The target is a Dabb family protein from Alphaproteobacteria: MSFRHITLVRFKPELTEAERLAYATAVIALHRDKGREVAAAPNVGSGPNHYDFAATVDFPDEAAFRAYIASPEHKAYVENFGKPMVDQLAVIQQII

The starting design is an 86-residue minibinder: GEEETRRRVVEMFEKILSAVRRGASDDEIRRMLLEMFMYGRKESGFSAAEVLQTVYDNFRLSHSEVIIVGKLGARAEREMRRLEAS

Co-folded model of the target and the binder:
Amino acid sequence: MSFRHITLVRFKPELTEAERLAYATAVIALHRDKGREVAAAPNVGSGPNHYDFAATVDFPDEAAFRAYIASPEHKAYVENFGKPMVDQLAVIQQII
Amino acid sequence: GEEETRRRVVEMFEKILSAVRRGASDDEIRRMLLEMFMYGRKESGFSAAEVLQTVYDNFRLSHSEVIIVGKLGARAEREMRRLEAS
Repeated sequence: MSFRHITLVRFKPELTEAERLAYATAVIALHRDKGREVAAAPNVGSGPNHYDFAATVDFPDEAAFRAYIASPEHKAYVENFGKPMVDQLAVIQQII
Repeated sequence: GEEETRRRVVEMFEKILSAVRRGASDDEIRRMLLEMFMYGRKESGFSAAEVLQTVYDNFRLSHSEVIIVGKLGARAEREMRRLEAS
């Protein structure tokens, strides 16, 4: 049983390819450094309602997810990547 | 060719990573990243993103190191585009 957190991101229109890559790399490094299973990649689909990027992270349970949300690592990620780069964000959590 | 360019990019980034770990100034790191991006552009037509992909493929950077490289890389990329436009 895993607690899966999925984030869909639309980037601010002025972001460069290098900035988008930095976002993806940072979210992977953040979770990898804590031993979590993470998959993150840009959108390859088309259409007016598509997001630009998705990240999927598996936590052992909801308590671990809540600890992450409250963590200094998460706060740093939000300040350095989320706020300056993200235009729209959608999230879901699943038990799998 | 492209393989030789990637090898040289790795060599250039070794120096950049050393500077990051020494606590070099943002301006110094940005200038080194710019030089690396311009090299990749000149030698093989690589975008800044393609150069950084080579870096991320060949180095295991901590989250804090990705923050520094990503932010200063974005500044260097914008500077390179300005230089190419003039």

The site is mostly helical. Target Leu21, Ala22, Thr25, Ala26, Ala29 and Leu30 form a largely nonpolar surface beside the rings of Tyr77 and Phe81. The target's Thr16, Glu17 and Glu19 make one end polar, and its Arg32 and Asp33 the other. The binder meets this surface with helices 3 and 4 and the loop between them. All the complexes here are computer models, so structures and binding outcomes alike are predicted rather than measured. Each mutant carries substitutions in the binder and is compared with the running best, initially the starting design.

For the Glu77Gln mutant, predicted affinity declines sharply. In helix 4, Glu77 hydrogen-bonds to target Thr16 and rests against it, whereas the mutant has no reliable bound arrangement. Glutamine lacks the charge but can still hydrogen-bond, so the contacts do not explain so large a loss.

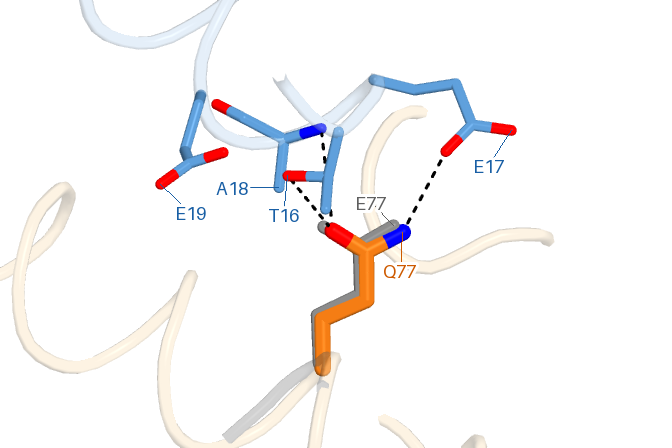
Glu77Gln near target Thr16, Glu17, Ala18 and Glu19, with the old side chain gray, the new one orange and target residues blue. Throughout, dashed lines are the polar contacts of just the one model drawn; some don't hold up in repeat predictions, and the text doesn't count them.

Looking at Arg78Val, the predicted verdict is unfavorable. Arg78, in helix 4, forms a salt bridge with target Glu19. Short, uncharged valine cannot do so, which may explain the decline, although the mutant's placement is too uncertain to inspect.

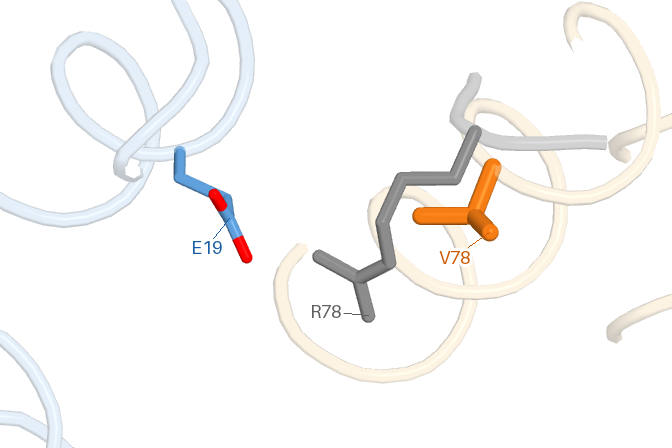
Arg78Val with target Glu19.

Let's talk about Ala49Tyr with Tyr56Leu. The pair greatly hurts predicted binding. Along helix 3, Ala49 sits against target Glu17 and Ala18, and Tyr56 against target Leu21 and Thr25. No dependable complex emerges for the mutant. Crowding at 49, loss of the ring at 56, or both could be responsible.

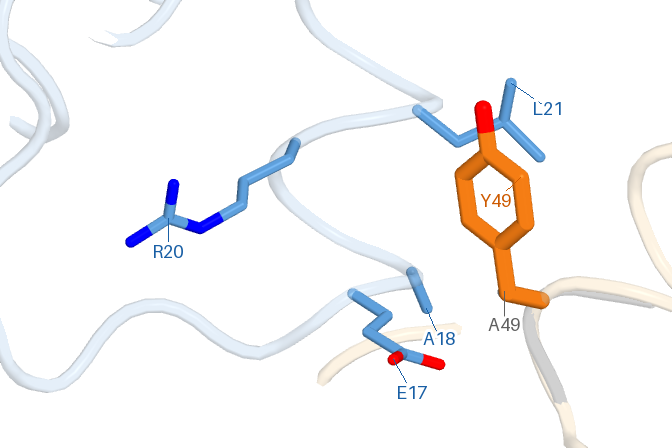
Ala49Tyr, overlaid on the earlier design's pose, with target Glu17, Ala18, Arg20 and Leu21.

For the Ala74Tyr mutant, computed affinity falls steeply. Ala74 in helix 4 touches target Glu19, and with tyrosine the binder cannot be placed with confidence. A broad, rigid ring may be hard to accommodate here.

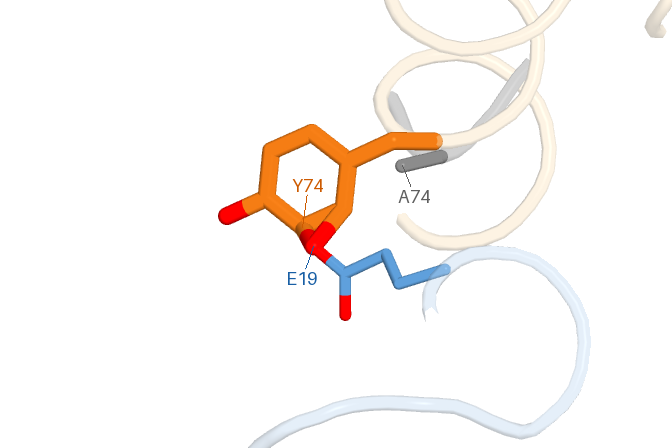
Ala74Tyr with target Glu19.

Looking at Ile67Met with Glu77Arg, the prediction is strongly unfavorable. Ile67 in helix 4 lies against target Asn80 and Phe81. Methionine trades its branched shape for a flexible chain, while arginine reverses the charge beside target Thr16. The mutant's docking is uncertain, and the two effects cannot be separated.

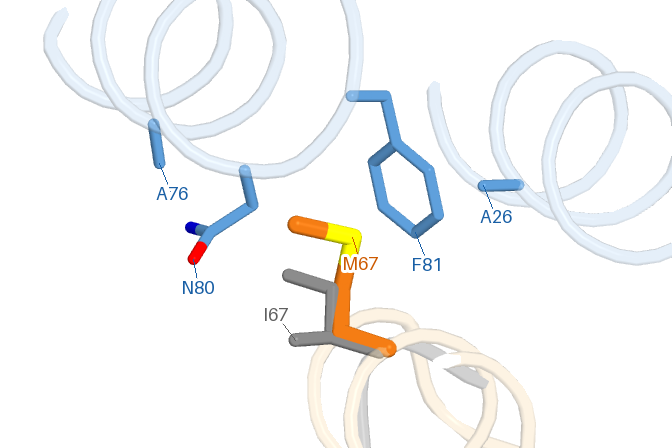
Ile67Met, overlaid on the earlier design's pose, with target Ala26, Ala76, Asn80 and Phe81.

Let's talk about Leu52Arg with Ala74Gly. Together they badly hurt modeled binding. Leu52 in helix 3 only grazes target Ala18 and Leu21, and the mutant gives no trustworthy contacts to compare. Arginine may disturb nonpolar packing, while glycine removes the methyl group that meets target Glu19 and may loosen helix 4. The starting design remains the running best.

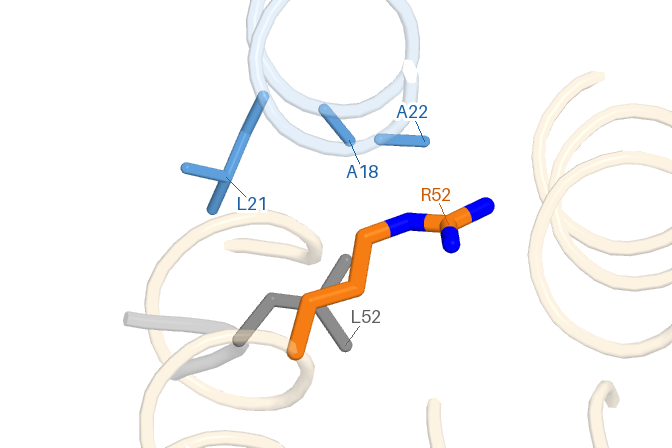
Leu52Arg with target Ala18, Leu21 and Ala22.

For the Tyr56Phe mutant, predicted affinity improves. Without its hydroxyl, the ring still covers target Leu21 and Thr25 and now reaches Ala22 as well. Elsewhere, binder His63 gains contact with target Ala29, and binder Leu61 loses a backbone hydrogen bond to target Arg32. Burying a hydroxyl without a partner is costly, so a plain ring probably suits this patch better. This mutant becomes the running best.

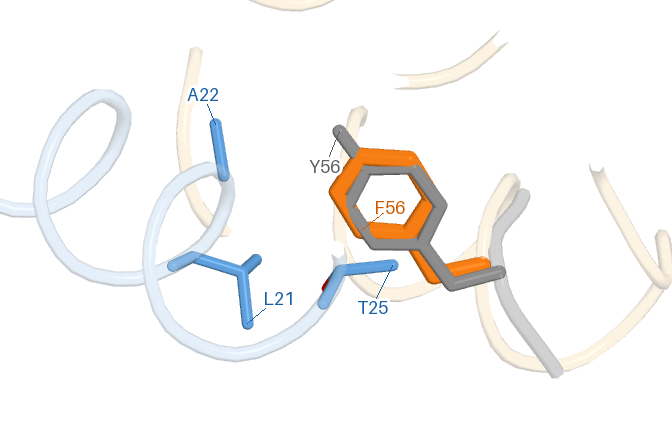
Tyr56Phe with target Leu21, Ala22 and Thr25.

Looking at His63Phe with Gly70Ala, the computed verdict is strongly favorable. Both sit in helix 4. Phe63 gives up histidine's hydrogen bond to the backbone of target Ala26, but keeps the packing against target Ala26, Ala29, Leu30 and Tyr77 and adds Ala76 and Phe81. Its backbone hydrogen bond to target Asp33 survives. Where Gly70 only brushes target Ala22, Ala70 meets target Phe81, and alanine also favors a helix. Fuller nonpolar burial is a plausible reason, though neither substitution can take the credit alone. Both join Phe56 in the running best.

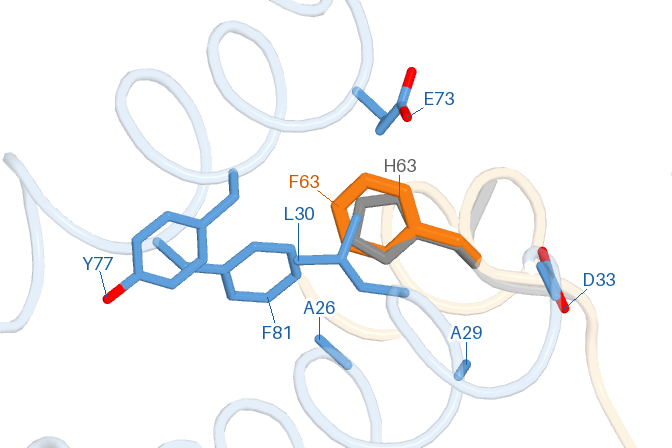
His63Phe with target Ala26, Ala29, Leu30, Asp33, Glu73, Tyr77 and Phe81.

Let's talk about Phe63His with Ala70Asp. The combination greatly weakens predicted binding. Histidine recovers its hydrogen bond to target Ala26 and keeps touching Phe81, but loses target Ala76. Asp70 presses on target Ala22 and Phe81, which offer its charge no partner. Polar groups are probably costly on this surface, but each one's share is unknown.

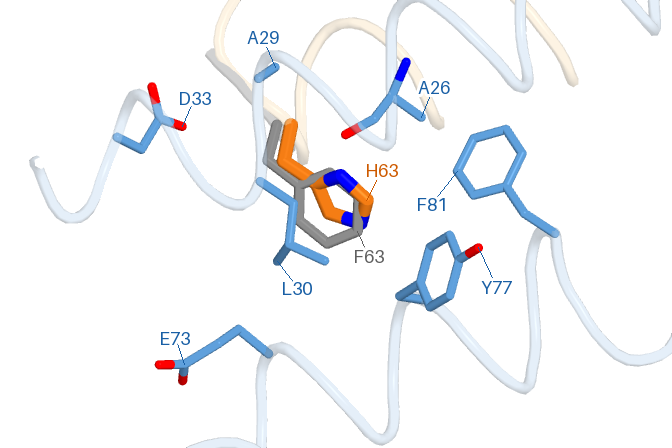
Phe63His with target Ala26, Ala29, Leu30, Asp33, Glu73, Tyr77 and Phe81.

For the mutant combining Ala49Leu and Val66Pro, expected affinity drops sharply. Val66 in helix 4 rests on target Thr25 and Ala26, and proline, lacking a backbone amide hydrogen, may distort that helix. Leucine also adds bulk beside target Glu17 and Ala18. Either could explain why the mutant finds no convincing position on the target.

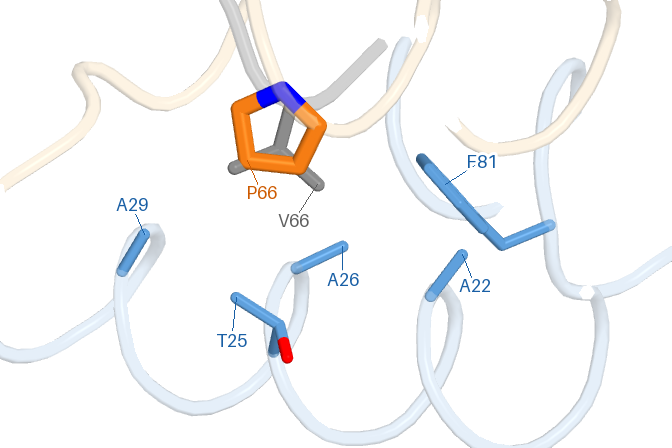
Val66Pro with target Ala22, Thr25, Ala26, Ala29 and Phe81.

Looking at Ile67Tyr, the predicted verdict is unfavorable. Tyrosine touches target Asn80 and Phe81 just as isoleucine does, but binder Ala70 loses its contact with Phe81. The larger side chain may keep its own partners at a neighbor's expense.

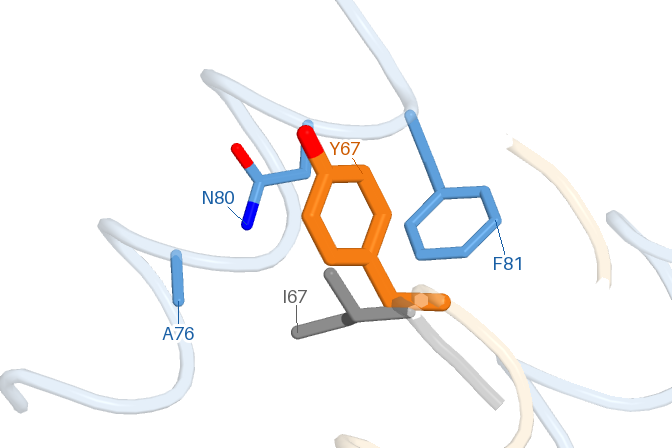
Ile67Tyr with target Ala76, Asn80 and Phe81.

Let's talk about Lys42Arg. It leaves predicted binding about the same. This helix 2 position stays positively charged, and neither side chain makes lasting contact with the target. The running best keeps lysine.

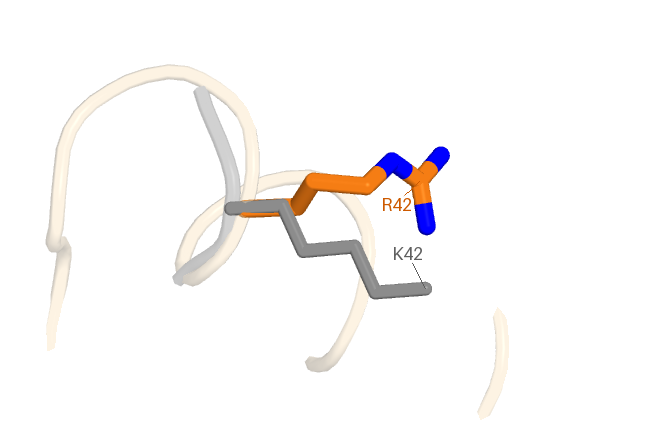
Lys42Arg, with no target residue near enough to draw.

For the Ser47Thr mutant, computed affinity holds steady. Neither residue at this loop position consistently reaches the target. Binder Arg60 loses its packing against target Arg32 at no apparent cost, which suggests that contact matters little. The substitution is not kept.

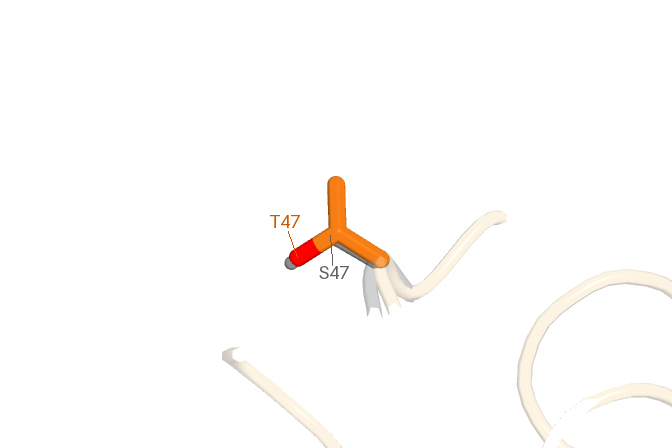
Ser47Thr, with no target residue near enough to draw.

Looking at Phe56Trp with Ala74Glu, the prediction is strongly unfavorable. Tryptophan retains target Ala22 and Thr25 but loses Leu21, despite its larger ring. Glu74 replaces alanine's packing with a negative charge close to target Glu19. Poorer fit and repulsion may both contribute.

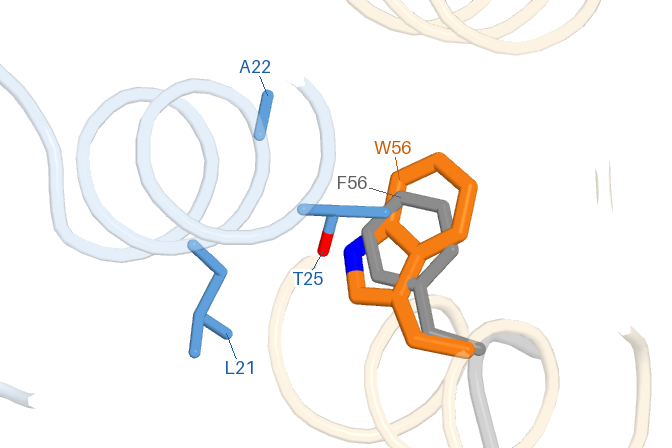
Phe56Trp with target Leu21, Ala22 and Thr25.

Let's talk about Ala74Lys. It makes little difference to modeled binding. Lysine preserves the contact with target Glu19 and adds a salt bridge to it. Such bridges often barely repay the cost of shedding water and ordering a flexible chain, which may be the case here. Alanine stays.

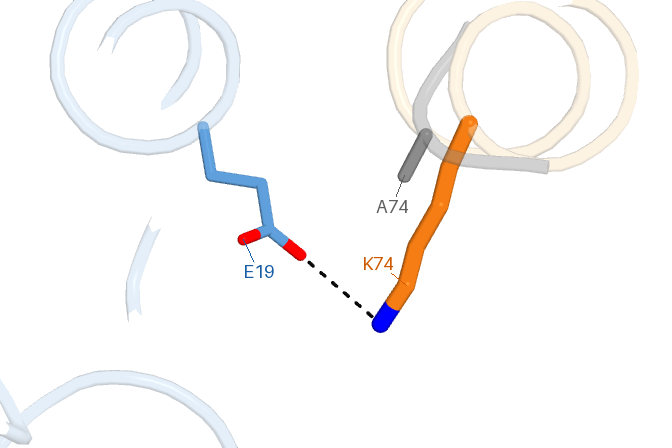
Ala74Lys with target Glu19.

For the mutant combining Gln53Ser and Glu77Ala, predicted affinity holds steady. Gln53 in helix 3 leans on target Leu21, which serine scarcely reaches, and Ala77 loses both the hydrogen bond and the packing with target Thr16. These contacts appear dispensable in the running best, which is unchanged.

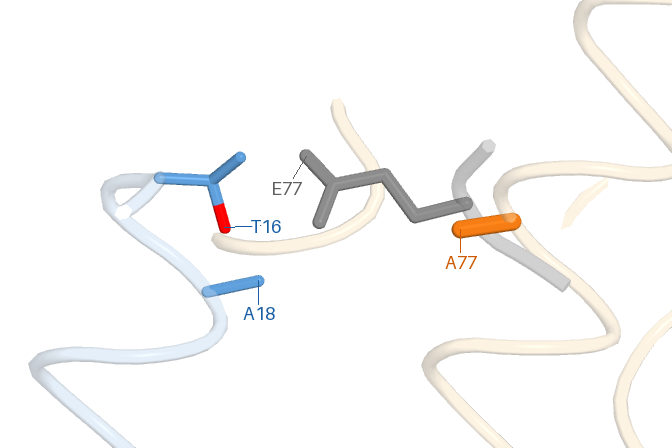
Glu77Ala with target Thr16 and Ala18.

Looking at Glu77Tyr with Arg78Asn, the computed verdict is neutral. Neither new residue holds a steady target contact. The bond to target Thr16 goes again, and Arg78 already only skims target Glu19 in the running best. The starting design's sensitivity at these positions may reflect its less extensive nonpolar packing, although the substitutions also differ. Neither is carried forward.

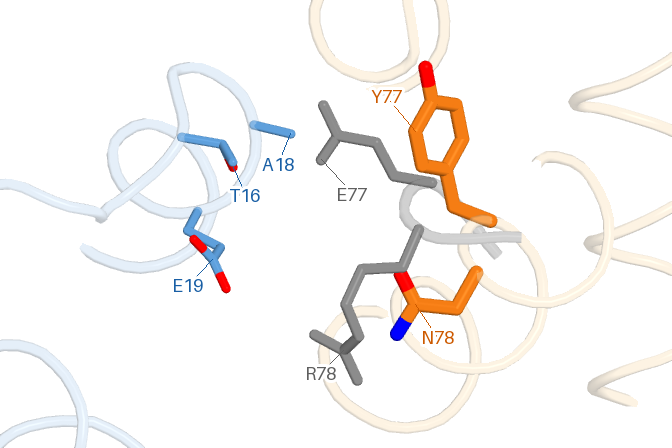
Glu77Tyr and Arg78Asn with target Thr16, Ala18 and Glu19.

Let's talk about Arg60Ser. It leaves expected binding essentially unchanged. From the loop, Arg60 lies against target Arg32, bringing like charges together. Serine removes both packing and repulsion, which may cancel or may each be small. Arginine is retained.

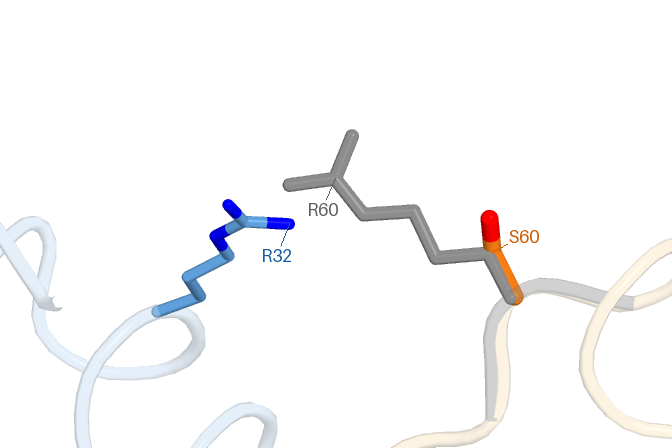
Arg60Ser with target Arg32.

The overall best design carries Tyr56Phe, His63Phe and Gly70Ala, has a confidently modeled interface, and is predicted to bind far better than the start.

Its sequence is: GEEETRRRVVEMFEKILSAVRRGASDDEIRRMLLEMFMYGRKESGFSAAEVLQTVFDNFRLSFSEVIIVAKLGARAEREMRRLEAS

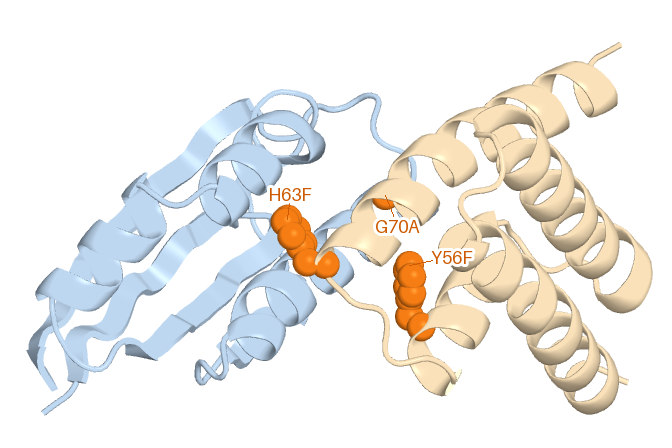
The whole final complex, with the target pale blue, the binder pale orange and the side chains that differ from the start as orange spheres.

Against this target, the predictions favor a closely fitted nonpolar center. That means phenylalanine at binder position 56, over target Leu21, Ala22 and Thr25, and the pairing of Phe63, between the target's Ala26 to Leu30 stretch and its Tyr77 and Phe81, with a small Ala70 beside Phe81. Branched Val66 and Ile67 complete the binder's patch, and Ala49 and Ala74 flank it, with lysine also tolerated at 74. Once that center is in place, binder positions 53, 60, 77 and 78 accept the substitutions tried, though the starting design is sensitive at 77 and 78.

The predictions disfavor tyrosine at binder positions 67 and 74. On the less direct evidence of paired substitutions, they also argue against bulk at 49, arginine at 52, leucine or tryptophan at 56, proline at 66, histidine at 63 with aspartate at 70, and a negative charge at 74 facing target Glu19.